# Reading a Nanobody Interface on a Polyphosphate Polymerase Domain

How does one small binder satisfy a surface that is greasy in the middle, acidic at one point and basic along an edge? The target is a polyphosphate polymerase domain-containing protein from the Terrabacteria group. At this site, a helical stretch offers Pro116, Pro121, Ala124, Tyr127, Gly128 and Met132, with Glu125 among them. Neighbouring strands bring Gln3, Gln86 and Leu93, along with Arg66 and Arg95.

The binder is a nanobody, numbered sequentially along its chain. Nobody has measured binding here: the structures and the effects of edits alike come from a structure prediction model. "The template" means the best design so far, and each variant is compared with it.

Target sequence: MQQVARQEKKYLTDVASATRLRGRLRHVLHEDEHGGADGYRVRSLYFDTVNDRDYEEKFAGTDPRRKVRLRIYDPHAEKALLEMKQTSGEHQLKRSLELSRNEAKRLITGDLSWMPRRPEPFAAEMYGVIQMHGYRPKAIVEYRRRAFVARELKTRITFDSDIRAT

Starting nanobody, the first template: QVQLQESGGGLVQPGGSLRLSCAASGSISSFSLMGWYRQAPGKQRELVAAIFSSGSTIYADSVKGRFTISRDNAKNTVYLQMNSLKPEDTAVYYCTATSWSSSNGYWGQGTQVTVSS

## 1. Ile58Ser

True or false: with Ile58Ser in CDR2, the binder no longer binds the target as well as the template.

True; it is predicted to bind far less well, and the template stands. Ile58 rests against target Pro116, Ala124 and Tyr127. With Ser58 the model settles on no reliable placement. Serine is small and polar, so it probably cannot replace the greasy contact these residues receive from isoleucine.

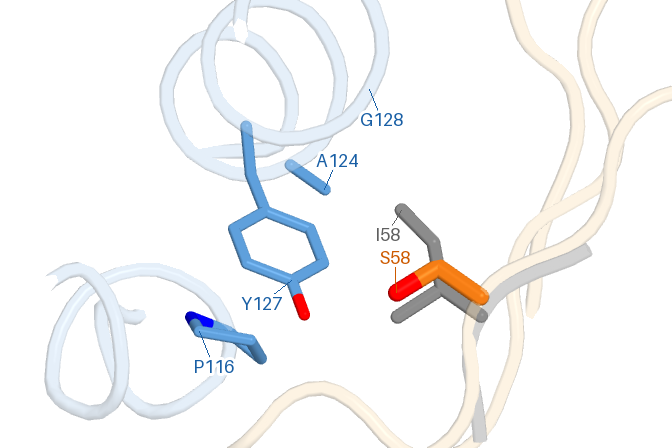
Close-up of Ile58Ser, with the old side chain gray, the new one orange and target residues Pro116, Ala124, Tyr127 and Gly128 blue. Only one of the repeated predictions is pictured each time, with dashes for its possible hydrogen bonds; the description keeps to bonds found in a majority of the models.

## 2. Phe52Val

Is the Phe52Val variant, also in CDR2, a weaker or stronger partner for the target?

Stronger, by prediction, so Val52 enters the template. Phe52 lies against target Glu125, Gly128 and Met132, whereas Val52 makes only light contact with Gly128. The contacts therefore do not explain the gain. Perhaps the smaller side chain simply relieves crowding.

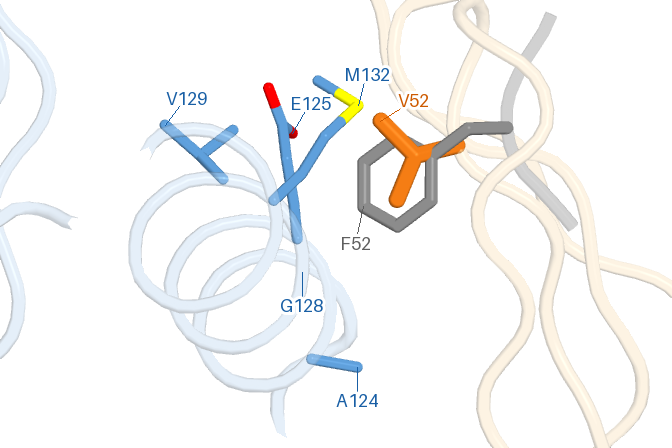
Close-up of Phe52Val, with target residues Ala124, Glu125, Gly128, Val129 and Met132.

## 3. Ser53Asp

Rate Ser53Asp, next door in CDR2, as positive, negative or null for affinity.

Null, most likely; the template keeps Ser53. Neither serine nor aspartate holds a lasting contact with the target in these models. Elsewhere, binder Asn104 gives up its backbone hydrogen bond to target Gln3 and leans on Met1 instead. A negative charge with no partner in reach would be expected to add little.

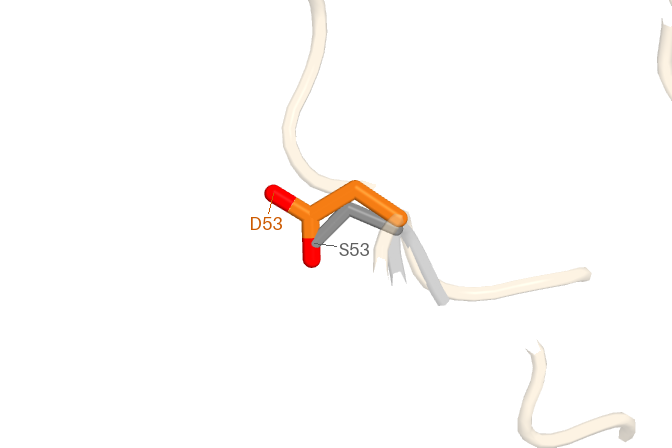
Close-up of Ser53Asp, with no target residue close enough to be drawn.

## 4. Trp100Tyr

Determine whether the Trp100Tyr variant, in CDR3, retains, exceeds or falls short of the template's binding.

It retains it, according to the model, and Trp100 stays in the template. Both side chains lie against target Gln86. Both are also aromatic rings carrying a polar group, which may be why the exchange costs nothing here.

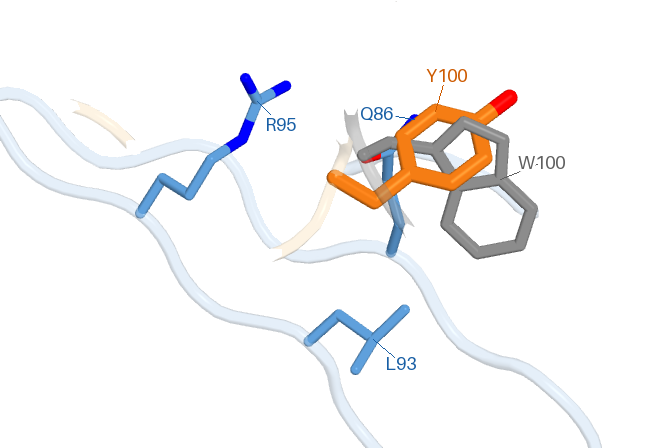
Close-up of Trp100Tyr, with target residues Gln86, Leu93 and Arg95.

## 5. Ser103Asn

True or false: with Ser103Asn in CDR3, the binder no longer binds as well as the template.

False; it is predicted to bind about equally well, though the template is unchanged. Ser103 uses its backbone to hydrogen-bond target Gln3. Asn103 uses its side chain instead, reaching the backbone of Gln3, and both residues also rest against Gln3. One polar link seems to stand in for another.

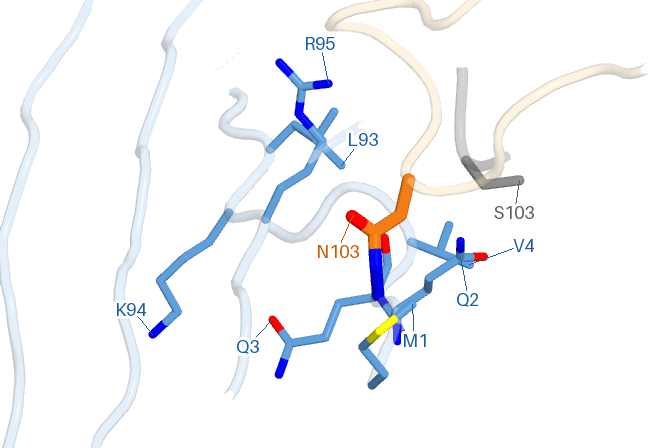
Close-up of Ser103Asn, with target residues Met1, Gln2, Gln3, Val4, Leu93, Lys94 and Arg95.

## 6. Ser53Asp, Trp100Tyr and Ser103Gly

Is the variant combining Ser53Asp, Trp100Tyr and Ser103Gly a weaker or stronger partner?

Stronger, by prediction, and all three edits join Val52 in the template. Asp53 now forms a salt bridge with target Arg66, a natural pairing of opposite charges. Tyr100 grazes Arg66, Gln86 and Leu93; Gly103 grazes Gln3, Leu93 and Arg95.

The greasy contacts rearrange too. Leu33 moves from Ala124 to Pro121, Ile58 from Ala124 to Gly128, and Leu47 gains Ala124, while Thr96 loses Pro121. Ser53Asp and Trp100Tyr each changed little alone, and Ser103Gly has not been tried alone, so the credit belongs to the set.

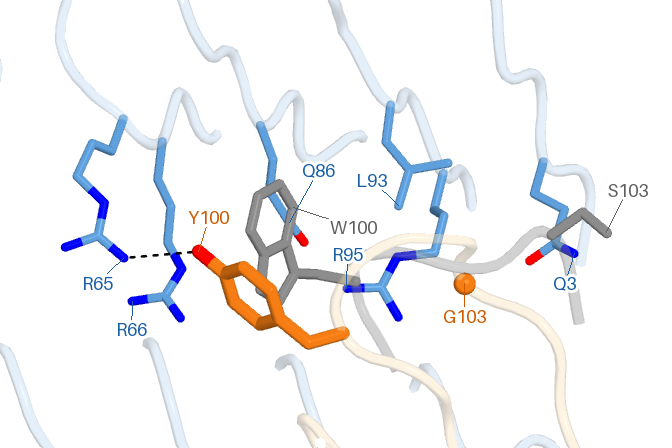
Close-up of Trp100Tyr and Ser103Gly, with target residues Gln3, Arg65, Arg66, Gln86, Leu93 and Arg95.

## 7. Ser102Tyr

Rate Ser102Tyr, in CDR3, as positive, negative or null for affinity.

Strongly negative, most likely; the template keeps Ser102. This serine only brushes target Gln3 and Leu93, yet with Tyr102 the predicted placement is no longer trustworthy. A probable reason is size: a bulky ring may not fit where a small residue sits.

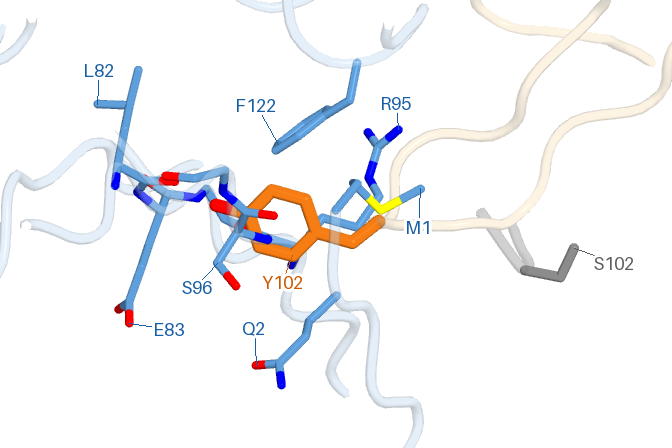
Close-up of Ser102Tyr laid onto the earlier design's pose, with target residues including Gln2, Met84, Arg95 and Phe122.

## 8. Tyr100Ile

Determine whether the Tyr100Ile variant retains, exceeds or falls short of the template's binding.

It falls short, the model suggests, and Tyr100 remains. Tyrosine's light contacts with target Arg66, Gln86 and Leu93 shrink to a touch on Leu93. Leu33 picks up Ala124 and Tyr37 picks up Pro119, evidently without making up the difference. Isoleucine brings no polar group to Arg66 and Gln86, which may be the cost.

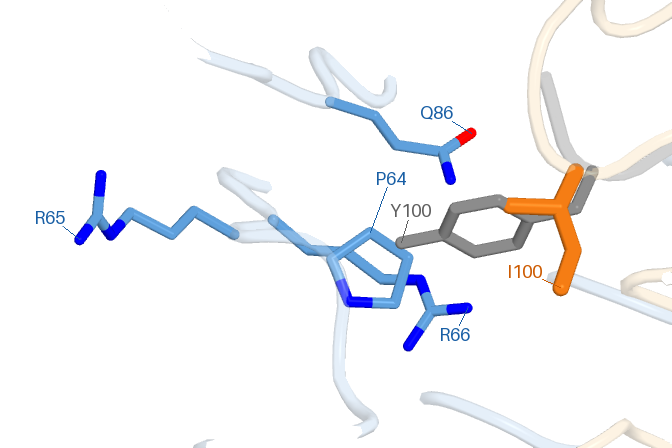
Close-up of Tyr100Ile, with target residues Pro64, Arg65, Arg66 and Gln86.

## 9. Ser32Arg, Asp53Ser and Gly103Ser

True or false: with Ser32Arg in CDR1, plus Asp53Ser and Gly103Ser, which restore the starting residues, the binder no longer binds as well as the template.

True; it is predicted to bind far less well, so none of the three is kept. Ser32 hydrogen-bonds target Glu125. Arg32 forms a salt bridge there, but also sits near Arg66 and Arg95, whose like charge should repel it. Ser53 loses the salt bridge to Arg66.

The whole pose shifts. Ser103 gains a backbone hydrogen bond to Gln3 and contacts with Arg95 and Phe122, while Leu33 loses Pro121 and Asn104 loses its hydrogen bond to Gln3. The trial cannot say which edit does the most harm.

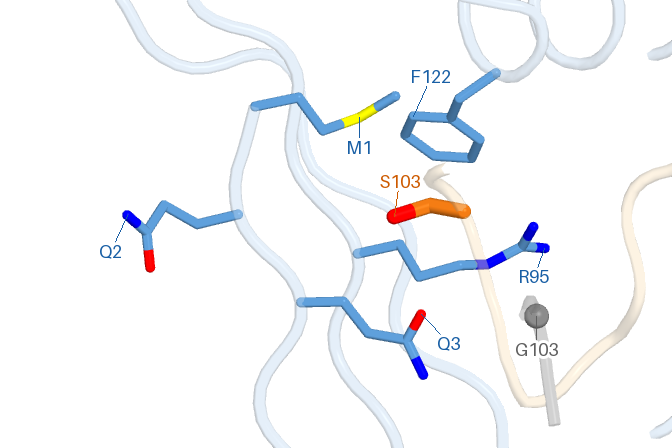
Close-up of Gly103Ser, with the old binder laid onto the new pose and target residues Met1, Gln2, Gln3, Arg95 and Phe122.

## 10. Leu33Asn

Is the Leu33Asn variant, in CDR1, a weaker or stronger partner for the target?

Much weaker, by prediction; Leu33 stays. Leucine nestles against target Pro121 and Glu125, but the asparagine version has no dependable modelled position. A polar amide is probably a poor substitute for a greasy side chain beside a proline.

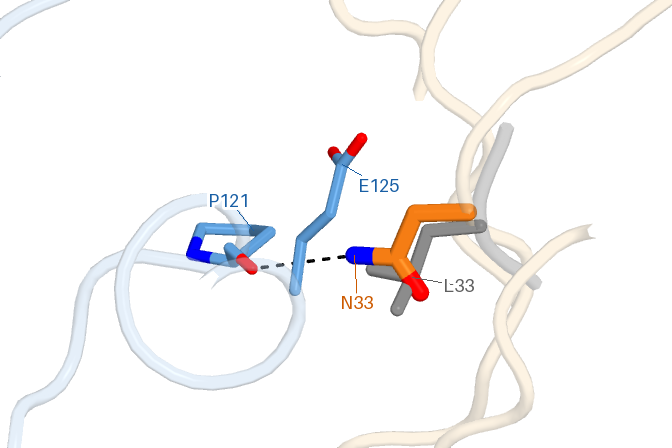
Close-up of Leu33Asn, with target residues Pro121 and Glu125.

## 11. Leu33Lys

Rate Leu33Lys, at the same position, as positive, negative or null for affinity.

Strongly negative, most likely, and the template is again unchanged. Leucine's contacts with target Pro121 and Glu125 give way to an uncertain placement. Lysine could in principle attract Glu125, but that charge evidently does not compensate for the lost nonpolar fit.

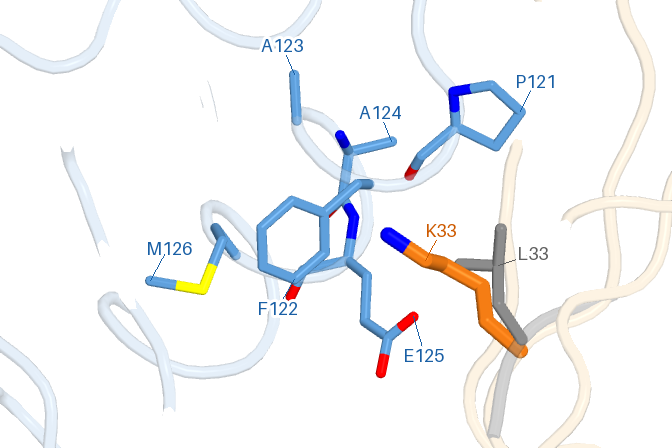
Close-up of Leu33Lys laid onto the earlier design's pose, with target residues including Pro121, Ala124 and Glu125.

## 12. Tyr100Phe

Determine whether the Tyr100Phe variant retains, exceeds or falls short of the template's binding.

It falls short, by prediction, so Tyr100 stays. Phe100 leaves the light contacts with target Arg66, Gln86 and Leu93 and lies against Arg65. Leu33 gains Ala124 as Leu47 loses it. Phenylalanine keeps the ring but lacks the hydroxyl, so a polar group probably matters here.

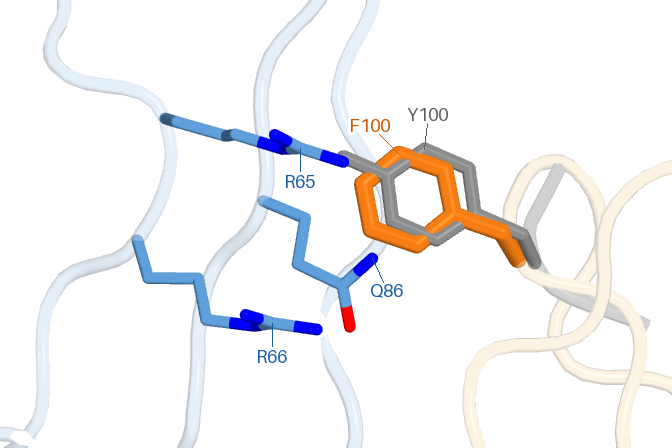
Close-up of Tyr100Phe, with target residues Arg65, Arg66 and Gln86.

## 13. Thr57Tyr

True or false: with Thr57Tyr in CDR2, the binder no longer binds as well as the template.

False; it is predicted to bind better, and Tyr57 enters the template. Yet neither threonine nor tyrosine has a stable contact with the target. Nearby, Leu33 gains Ala124 and Val52 settles against Gly128, while Leu47 loses Ala124 and Ile58 loses Gly128. These mixed changes do not explain the gain.

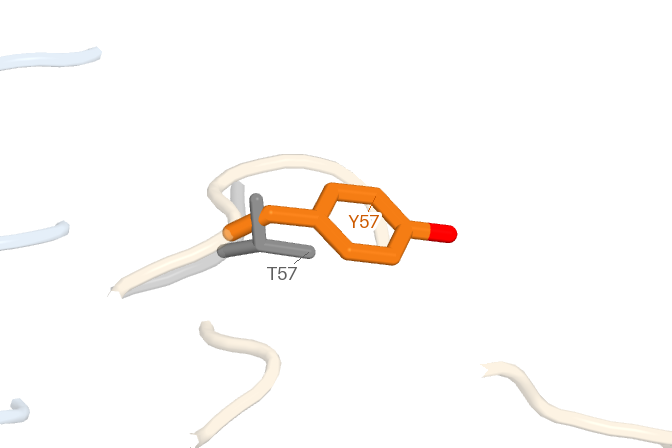
Close-up of Thr57Tyr, with no target residue close enough to be drawn.

## 14. Asp53Glu

Is the Asp53Glu variant a weaker or stronger partner for the target?

Apparently neither; the template keeps Asp53. Both acids form the salt bridge with target Arg66. Glu53 also contacts Met132 and hydrogen-bonds His133, with no predicted benefit overall. The shared negative charge likely explains why the two are interchangeable.

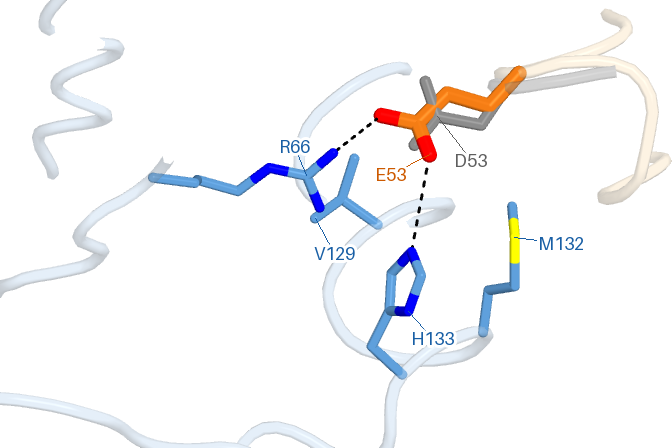
Close-up of Asp53Glu, with target residues Arg66, Val129, Met132 and His133.

## 15. Val52Tyr, Ile58Met and Thr98Lys

Rate the combination of Val52Tyr, Ile58Met and Thr98Lys as positive, negative or null for affinity.

Strongly negative, most likely, and none is carried forward. Val52 covers target Glu125 and Gly128, Ile58 covers Pro116 and Tyr127, and Thr98 lightly meets Arg95 and Glu125. The edited model gives no credible position for any of the three. Lysine near Arg95 could meet repulsion, but the blame cannot be divided.

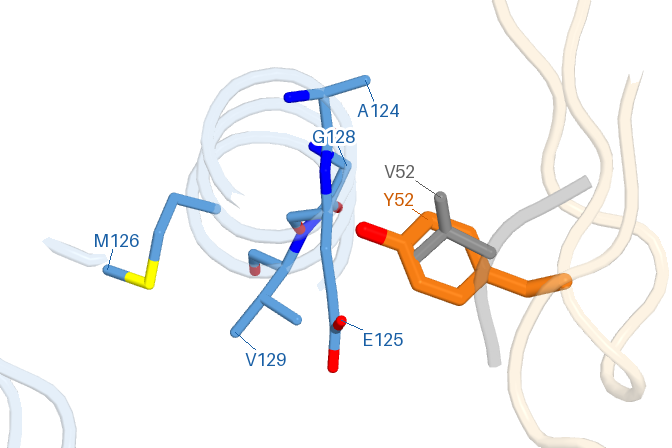
Close-up of Val52Tyr laid onto the earlier design's pose, with target residues including Ala124, Glu125 and Gly128.

## 16. Leu33Ile, Ser101Asn and Ser102His

Determine whether the variant with Leu33Ile, Ser101Asn and Ser102His retains, exceeds or falls short of the template's binding.

It falls short, by prediction, and the template stands. Ile33 keeps all of leucine's contacts: target Pro121, Ala124 and Glu125. His102 still brushes Gln3 and Leu93, but Asn101 loses a light touch on Leu93. Ile58 gains Ala124, and Tyr100 loses its backbone hydrogen bond to Gln86. That lost bond may contribute, though no single edit can be held responsible.

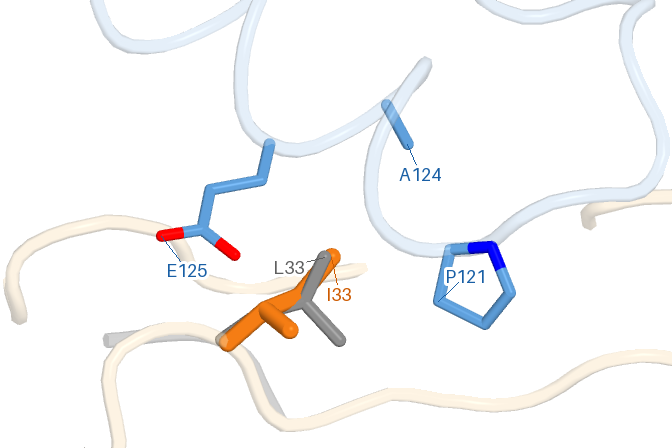
Close-up of Leu33Ile, with target residues Pro121, Ala124 and Glu125.

## 17. Thr98Trp

True or false: with Thr98Trp in CDR3, the binder no longer binds as well as the template.

True; it is predicted to bind less well, and Thr98 remains. Threonine lightly touches target Arg95 and Glu125. Trp98 lies against Met1 and Pro121 instead, and Gly103 gains a backbone hydrogen bond to Gln3. More contact is not better here, perhaps because so large a ring disturbs its surroundings.

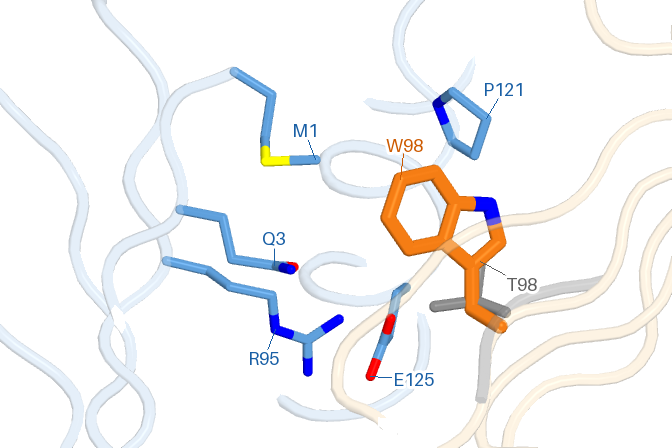
Close-up of Thr98Trp, with target residues Met1, Gln3, Arg95, Pro121 and Glu125.

## 18. Leu33Asn, Val52Ala and Ile58Val

Is the variant combining Leu33Asn, Val52Ala and Ile58Val a weaker or stronger partner?

Much weaker, by prediction; all three edits are dropped. The template's Leu33 meets target Pro121, Ala124 and Glu125, Val52 meets Glu125 and Gly128, and Ile58 meets Pro116 and Tyr127. After the edits, none has a reliable modelled position. Leu33Asn alone had a similarly large effect in an earlier template, so it may suffice; the other two remain unjudged.

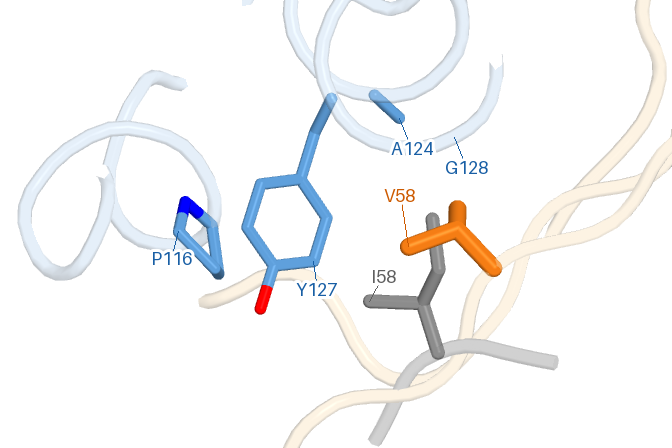
Close-up of Ile58Val, with target residues Pro116, Ala124, Tyr127 and Gly128.

## The design that remains

The best design carries Phe52Val, Ser53Asp, Thr57Tyr, Trp100Tyr and Ser103Gly. It is predicted to bind far better than the start, with moderate confidence in its interface.

Final nanobody: QVQLQESGGGLVQPGGSLRLSCAASGSISSFSLMGWYRQAPGKQRELVAAIVDSGSYIYADSVKGRFTISRDNAKNTVYLQMNSLKPEDTAVYYCTATSYSSGNGYWGQGTQVTVSS

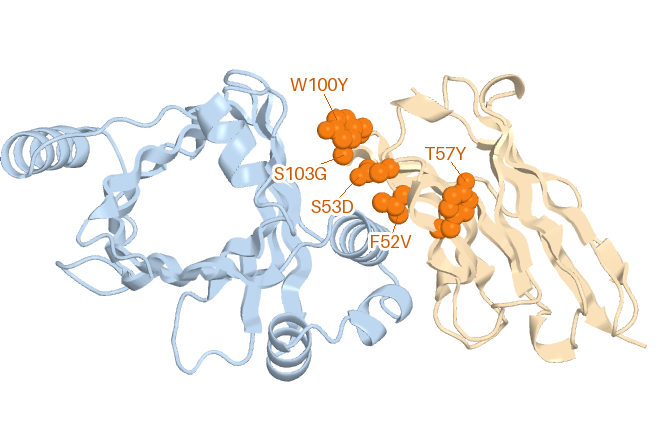
The whole final complex, with the target pale blue, the binder pale orange and the side chains that differ from the start as orange spheres.

## What this target wants from a binder

The predictions favor a greasy core flanked by a well-placed acid. Position 33 needs a nonpolar side chain against Pro121 and Ala124: asparagine and lysine each fail alone, while isoleucine keeps the contacts but was tried only in a weaker combination. Position 58 favors isoleucine against Pro116 and Tyr127, and serine should be avoided. Methionine and valine there were seen only in failing combinations.

At position 52, valine is favored over phenylalanine; tyrosine and alanine were never isolated. Position 53 suits an acid facing Arg66, with aspartate and glutamate equivalent, although aspartate did nothing before the pose let it reach that arginine. Tyrosine at 57 helps for reasons the contacts do not show.

In CDR3, position 100 favors a ring with a polar group: tyrosine matched tryptophan early on, while phenylalanine and isoleucine fell short. Threonine at 98 is favored over tryptophan, and serine at 102 over tyrosine. Position 103 tolerates serine or asparagine, and glycine belongs to an improving set without proof of its own merit. Near Arg66 and Arg95, added positive charge looks risky, though it was tried only alongside other edits.

Tyr37, Leu47 and Trp107 also line the modelled interface against Pro116 and Pro121, but they were never varied, so their importance remains an open question.